Nanobody mutants against a RimJ/RimL family N-acetyltransferase

Target, a RimJ/RimL family protein N-acetyltransferase from Rhodobacterales: MPDAPTLTTDRLTLRAQRVEDFEPFAAMMATDRAVHMGGPFTRKQAWLWFAADSGSWSLTNSGGWTVERRADGAILGQVGCNKPDFFPEFELGWMLYDEHEGQGYAAEAASAARDWAFGPRGLRTLVSYVSPENAPSVRLAERLGATRDEAAARPDPEDLVFRHPHPGGSA

Starting nanobody, numbered sequentially rather than by an antibody scheme: EVQLVESGGGLVQTGDSLRLSCAASGSIFIFYQMAWFRQAPGKQRELVARVGLFDITEYADFAKVRFTISRDTAKQTVYLQMSSLRPEDTAVYYCAVRKYTKEYWGQGTQVTVSS

Structure prediction before any mutation:
């Protein structure tokens, strides 16, 4: 049980992270595209983040997936179901690499991870914490059908909380 | 909105130590980047030290051995411990915080190191 389950969509495989996934991850984390996550990040910060995503599977039975395109094996980014200690709830997060927009890949990957989170993982709640300045991620959360929850606790008081609809409806 | 107030500057002699403090209004989280910069008269503002996610630090070459950045997010404070001060360290020292896309700067505190 220490590894991410493999998830398959029409175009994508979400799989356990491997050491060779680190280079494209670190490259993206060093750019301004990581600004809404608190970046840009150094290689040391990127490694600690990457290792935490992978190691979380042993700790919380949740964590990061590498998003791989089935047609050609391209590594498109990362998606995660995250619960570090300081998060109030499990979080659905996504990070697709720049050259792959255009697309629907982020929505497809996030939907698969969310289905796993609510289904096999059995989570009762799932949120996404999104900076209000991160317009693309705000739009994606809305497209996924998540709604604002202004009262929910959050790690950064300036973030928005998007609550993902549970398939069994509001509890 | 973050407001930053530096303190701890002053006039000291070569070889002395100083500890600069930067008090922030508002929340400081582990994802924010916090930094000290300095600007000597007639020179460009330059990074002294930065601390970010996982308390990973980054130092300018001149600061690597003599200066230490730290932070206490519970107290909403970032520090710069300076030792073995030299006349070339004379500058206004600025605290900066980056909250994602937004940068906040303090007014600066003067450090003057006499020969």

All structures and effects on binding here are computed predictions, not measurements.

1. F31R/I56V is predicted to bind more tightly than the starting nanobody. In CDR1, Phe31 lies against target Trp49 and Phe86, whereas Arg31 keeps Trp49 and trades Phe86 for Met37. In CDR2, the smaller Val56 retains target Gln45 and adds Lys44. Binder Tyr100 also picks up target Ser131. Neither change is tested alone, and both pass into the running best.

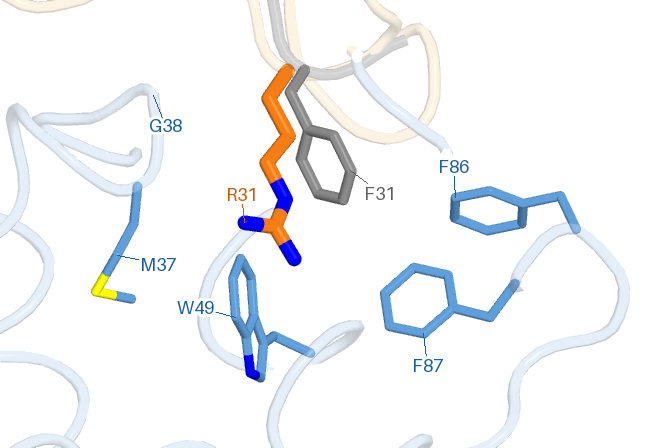
F31R beside target Met37, Trp49 and Phe86, with the old side chain gray, the new one orange and target residues blue. Dashes in these pictures mark polar contacts in a single prediction; a bond that most other predictions lack is treated as absent in the text.

2. L53I/R98L underperforms the running best in silico. Ile53 in CDR2 still meets target Phe41, Gln45 and Trp49, but lacks leucine's backbone hydrogen bond to Gln45, perhaps because branching nearer the backbone shifts the loop. In CDR3, Leu98 loses arginine's faint contact with target Gly39 and Pro40. Binder Gln33 also loses its hydrogen bond to the Pro40 backbone.

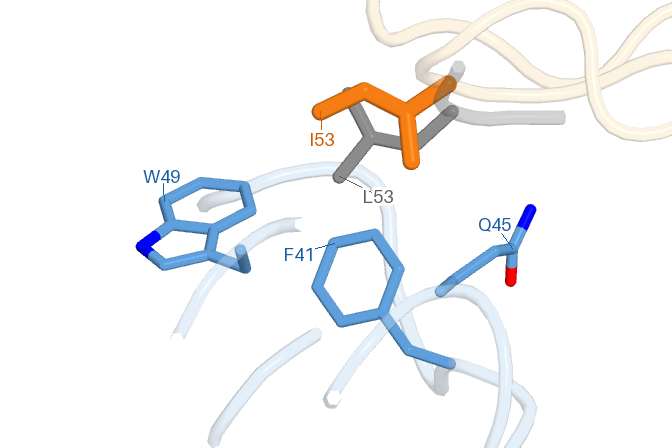
L53I with target Phe41, Gln45 and Trp49.

3. With S27E/F29L/K99Y, computed binding drops sharply, and the mutant cannot be placed reliably. In the running best, Ser27 hydrogen-bonds to target Glu158, Lys99 forms a salt bridge with it, and Phe29 rests on target Phe86, Pro155 and Asp156. Adding a negative charge and removing a positive one beside this acidic loop is a plausible cause.

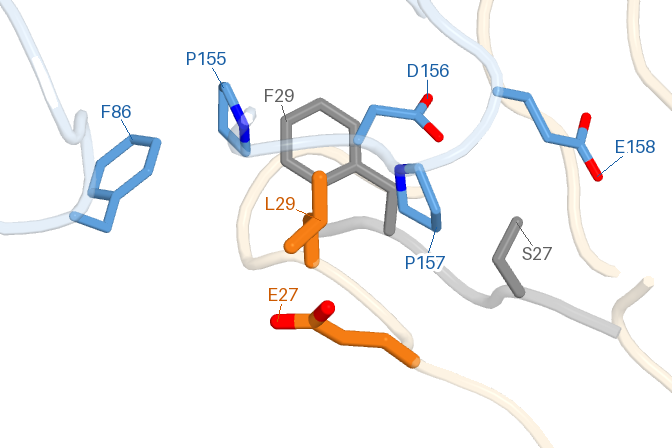
S27E and F29L with target Phe86 and Pro155 through Glu158.

4. For F29Y/T57A/R98K, the predicted effect is positive. Tyr29 keeps target Pro155 and Asp156 but leaves Phe86. Binder position 57 makes no lasting contact before or after, and Lys98, like arginine, only grazes the target. Binder Glu58 gains a contact with target Thr42. These small shifts do not single out a cause, and all three changes are carried forward.

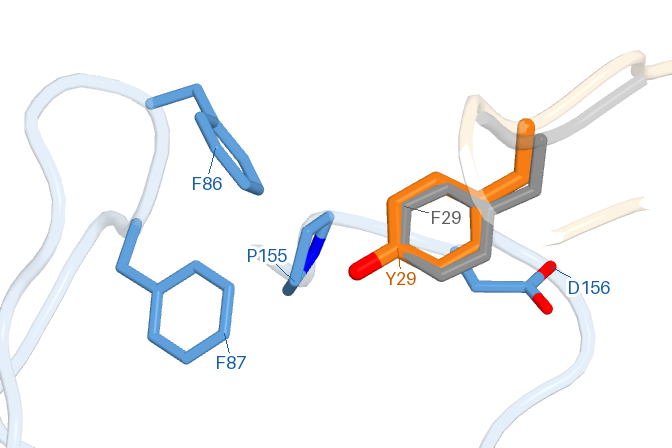
F29Y with target Phe86, Phe87, Pro155 and Asp156.

5. Y29S/Y32L is expected to be a weaker binder than the running best. Ser29 replaces ring packing on target Pro155 and Asp156 with a hydrogen bond to Asp156. Leu32 loses tyrosine's packing and hydrogen bond to that aspartate and merely brushes target Gly38. Binder Tyr100 also leaves target Met37 and Gly38, suggesting that the CDR1 rings help seat neighbouring residues.

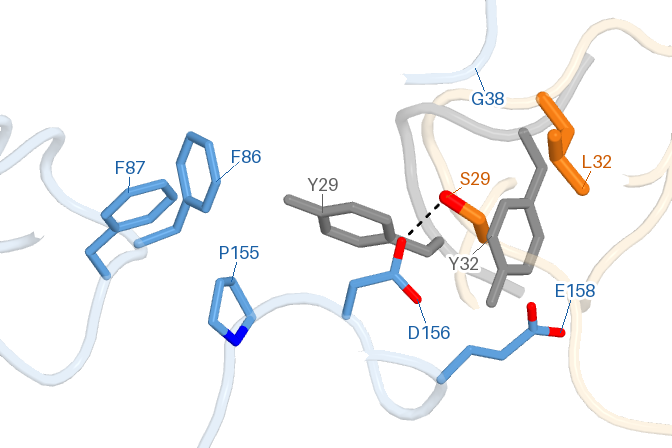
Y29S and Y32L with target Gly38, Pro155 and Asp156.

6. Y29P/I30S/K102R lowers computed binding. Pro29 retains target Asp156 but not Pro155, and the small, polar Ser30 loses isoleucine's contact with target Phe86. Arg102 preserves the salt bridge to target Glu133. Binder Arg31 leaves target Trp49 for Met37 and Asp156, while binder Tyr32 lets go of Asp156. The cost therefore seems to lie in CDR1.

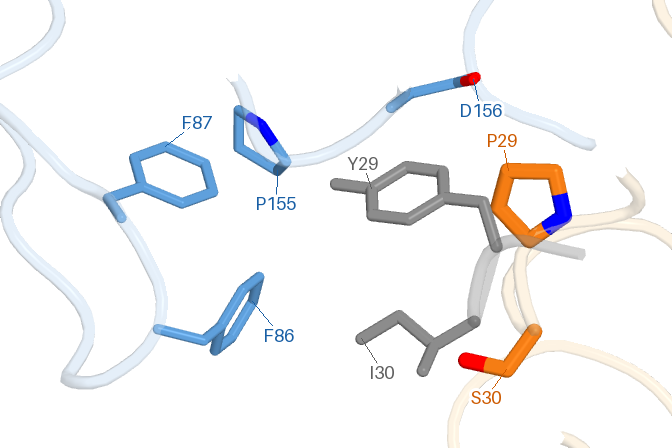
Y29P and I30S with target Phe86, Pro155 and Asp156.

7. Y29R/T101R is predicted to bind more weakly. Arg29 gains salt bridges to target Asp156 and Asp159 but gives up Pro155. Arg101 stays on target Val35 without threonine's hydrogen bond to Glu133. Again binder Tyr32 loses target Asp156, and binder Arg31 moves from target Trp49 to Met37. The new charge pairs apparently do not make up for these losses.

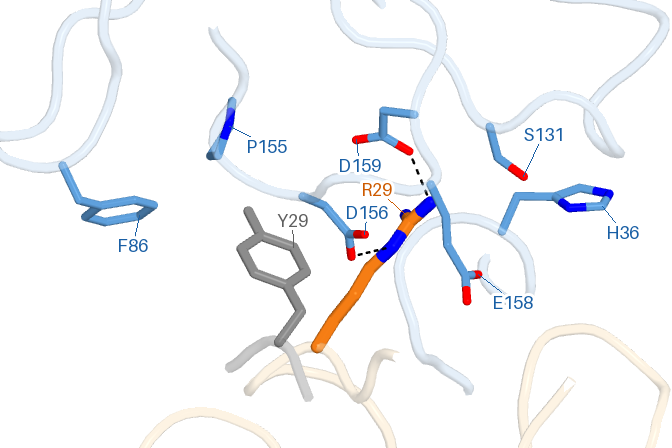
Y29R with target Pro155, Asp156, Glu158 and Asp159.

8. Y29L/F54V has a large negative predicted effect, with no dependable bound structure to inspect. It removes two rings: Tyr29, which lies on target Pro155 and Asp156, and Phe54 in CDR2, which covers the helical target residues Leu48 and Trp49. Smaller aliphatic side chains may fill these surfaces poorly, though the share of each change is unknown.

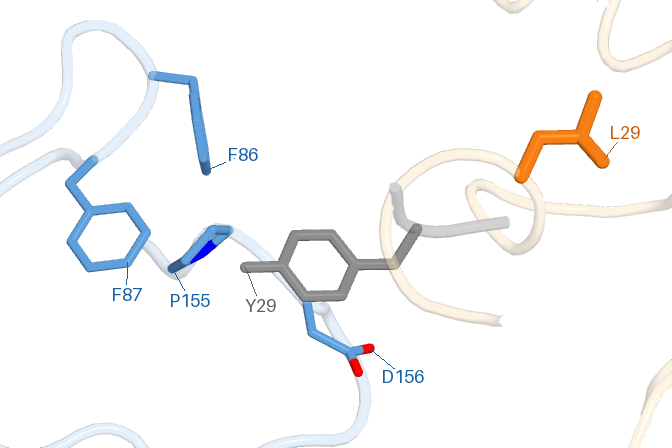
Y29L laid onto the earlier design's pose, with target Phe86, Pro155 and Asp156.

9. R31Q/F54L falls far below the running best in silico, and its position on the target is uncertain. Binder Arg31 and Phe54 both touch target Trp49 beforehand, and Phe54 also reaches Leu48. Flat guanidinium and phenyl groups generally suit a tryptophan ring, so replacing both may undermine this patch.

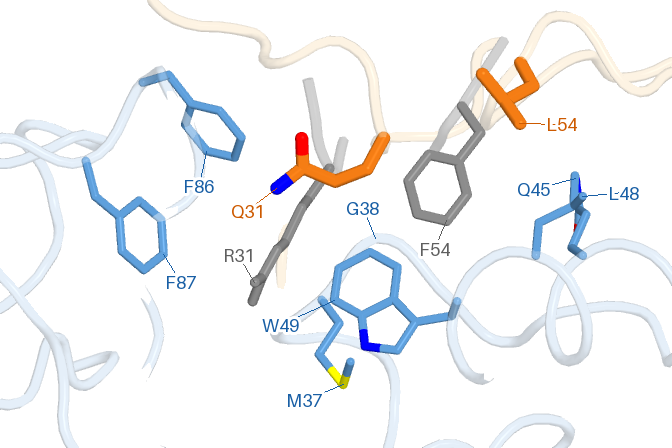
R31Q and F54L with target Met37, Leu48 and Trp49.

10. With R31F/Q33R, computed binding goes down. Phe31 keeps target Trp49 and regains Phe86. In CDR1, Gln33 hydrogen-bonds to the backbone of target Gly38, Gly39 and Pro40, whereas Arg33 only skims them. A long, charged side chain may fit that loop poorly, or the loss of Arg31 may matter; this mutant cannot separate the two.

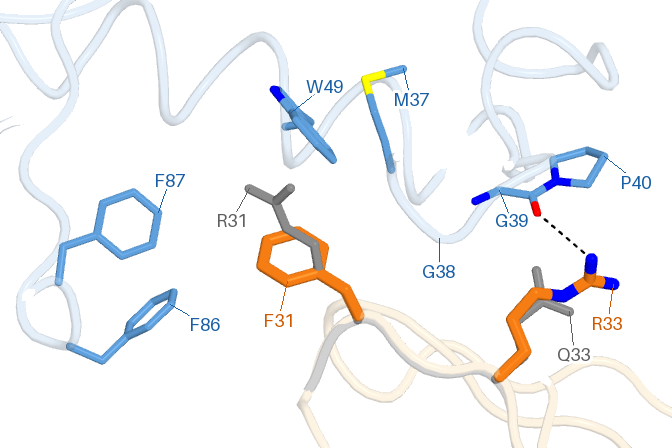
R31F and Q33R with target Gly38, Gly39, Pro40, Trp49 and Phe86.

11. Q33E/G52R is expected to be a much weaker binder, and no trustworthy complex emerges. Glu33 puts a negative charge where glutamine meets the backbone of target Gly38 through Pro40. Arg52 adds bulk in CDR2, where glycine just reaches target Gln45. An unpaired charge and crowding are both possible explanations.

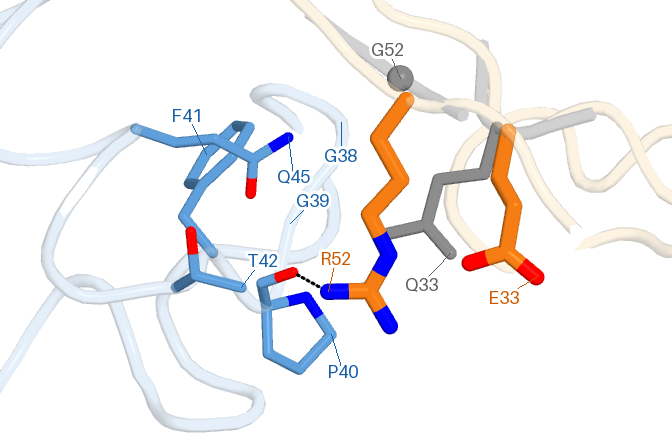
Q33E and G52R with target Gly38 through Thr42 and Gln45.

12. I30K/K102Y is predicted to bind far more weakly, leaving its new contacts unresolved. Lys30 brings a charge to the spot where isoleucine sits against target Phe86, and Tyr102 cannot reproduce lysine's salt bridge to target Glu133. Either mismatch could account for the drop.

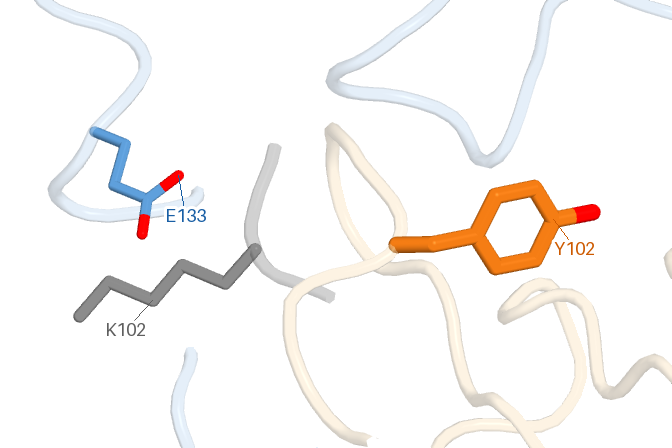
K102Y laid onto the earlier design's pose, with target Glu133.

13. Q33I/V56I outperforms the running best in silico. Ile33 gives up glutamine's backbone hydrogen bonds and sits only lightly against target Gly38 and Gly39, so those bonds appear dispensable. Ile56, the starting residue restored, keeps target Gln45 and exchanges Lys44 for Leu48. That hydrophobic contact may help, but neither change is isolated. Both enter the running best.

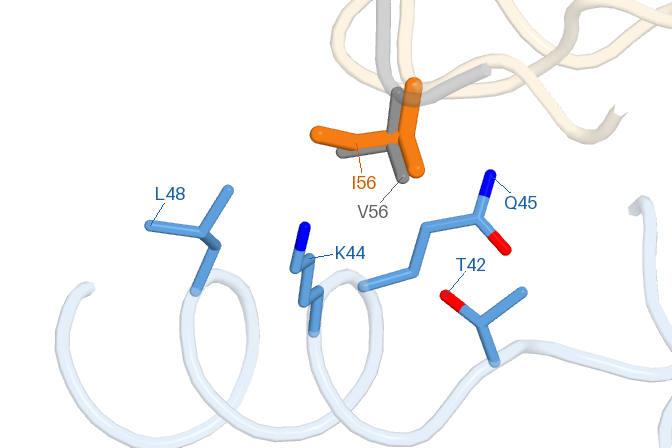
V56I with target Thr42, Lys44, Gln45 and Leu48.

14. K99H/Y100M sends computed binding steeply down. In CDR3, His99 replaces the salt bridge to target Glu158 with hydrogen bonds to Asp156 and Glu158. Tyr100 lies along target His36, Met37 and Gly38 and hydrogen-bonds to Asp156, whereas Met100 touches only Ser131. Binder Ser27, Arg31 and Tyr32 lose contacts too, which suggests that the disturbance spreads into CDR1.

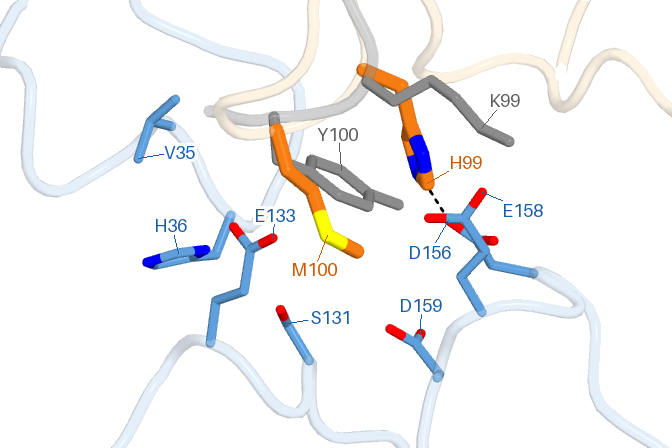
K99H and Y100M with target His36, Ser131, Asp156 and Glu158.

15. For Y29S/Y32H, the predicted effect is strongly negative. Ser29 holds neither target Pro155 nor Asp156. His32 keeps a hydrogen bond to Asp156 but loses tyrosine's packing there. As in mutant 5, a hydrogen bond alone seems a poor substitute for the two tyrosine rings.

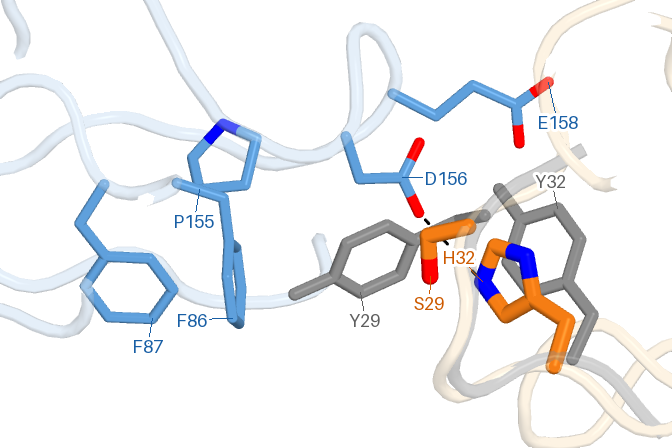
Y29S and Y32H with target Pro155, Asp156 and Glu158.

16. R31T/I56V is expected to be a weaker binder. The short Thr31 touches target Met37 instead of Trp49, and Val56 shifts from target Leu48 back to Lys44. Binder Ser27 also loses target Pro157, and binder Phe54 loses target Gln45. Reduced coverage of the helix is a plausible reason, although mutant 1 shows that Val56 is tolerated alongside Arg31.

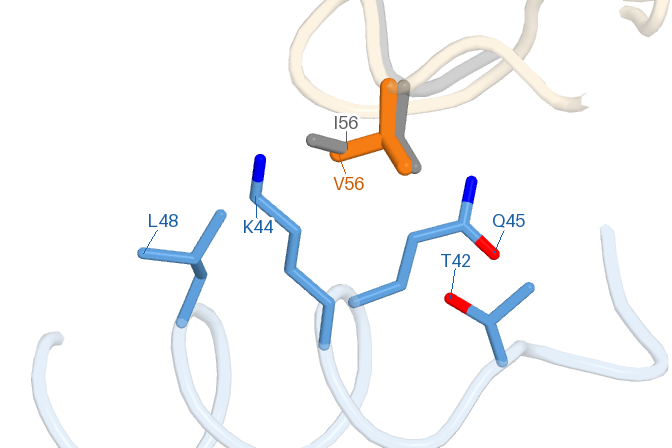
I56V with target Thr42, Lys44, Gln45 and Leu48.

17. Y29R/I33V/L53V underperforms by a wide margin in silico, with no credible binding orientation. It removes the ring on target Pro155 and Asp156, trims the side chain near target Gly38 and Gly39, and shortens the leucine against target Phe41 and Trp49. Lost packing may be responsible, consistent with mutants 2 and 7, which also replace Leu53 or Tyr29.

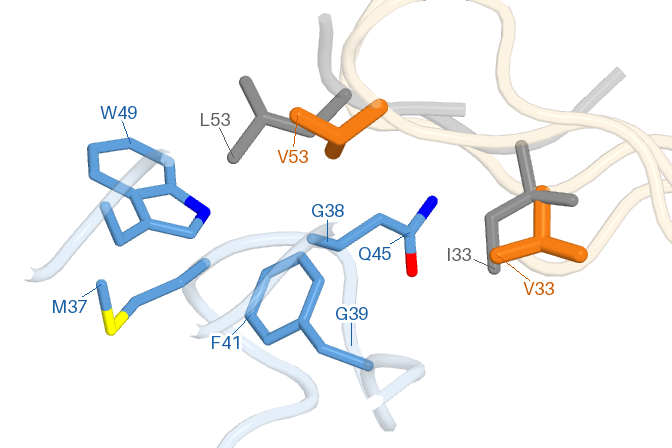
I33V and L53V with target Gly38, Gly39, Phe41, Gln45 and Trp49.

The overall best is mutant 13, which carries F29Y/F31R/Q33I/T57A/R98K relative to the start. Its interface is modelled with confidence, and it is predicted to bind far more tightly than the starting nanobody.

Final sequence: EVQLVESGGGLVQTGDSLRLSCAASGSIYIRYIMAWFRQAPGKQRELVARVGLFDIAEYADFAKVRFTISRDTAKQTVYLQMSSLRPEDTAVYYCAVKKYTKEYWGQGTQVTVSS

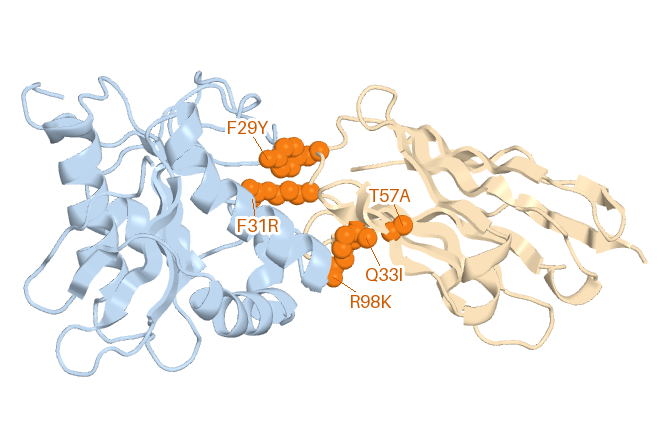
The whole final complex, with the target pale blue, the binder pale orange and side chains that differ from the start as orange spheres.

The predictions favor a binder that combines packing on the target's hydrophobic patches with tyrosines and positive charges at its acidic loops. Because every mutant combines changes, the preferences at single positions are inferences.

Around target Phe41, Gln45, Leu48 and Trp49, the favored binder residues are the hydrophobic Leu53, Phe54 and Ile56, joined by Arg31 on the tryptophan. Binder Ile30 supplies a nonpolar partner for target Phe86. At target Pro155 and Asp156, the predictions favor an aromatic ring at binder position 29 and a tyrosine at 32, which both packs and hydrogen-bonds. Binder Tyr100 links Asp156 to target His36 through Gly38. Target Glu158 and Glu133 call for positive side chains at binder positions 99 and 102 respectively, with the small, polar Ser27 and Thr101 nearby. Binder position 33 accepts isoleucine and needs no hydrogen bond.

The predictions disfavor shrinking the binder's rings at 29, 32, 54 or 100, putting a beta-branched residue at 53, and adding bulk at 52. They also argue against charge at 30 or 33, an acid at 27, and loss of the positive charges at 99 and 102. New salt bridges or hydrogen bonds do not appear to repay the loss of established packing.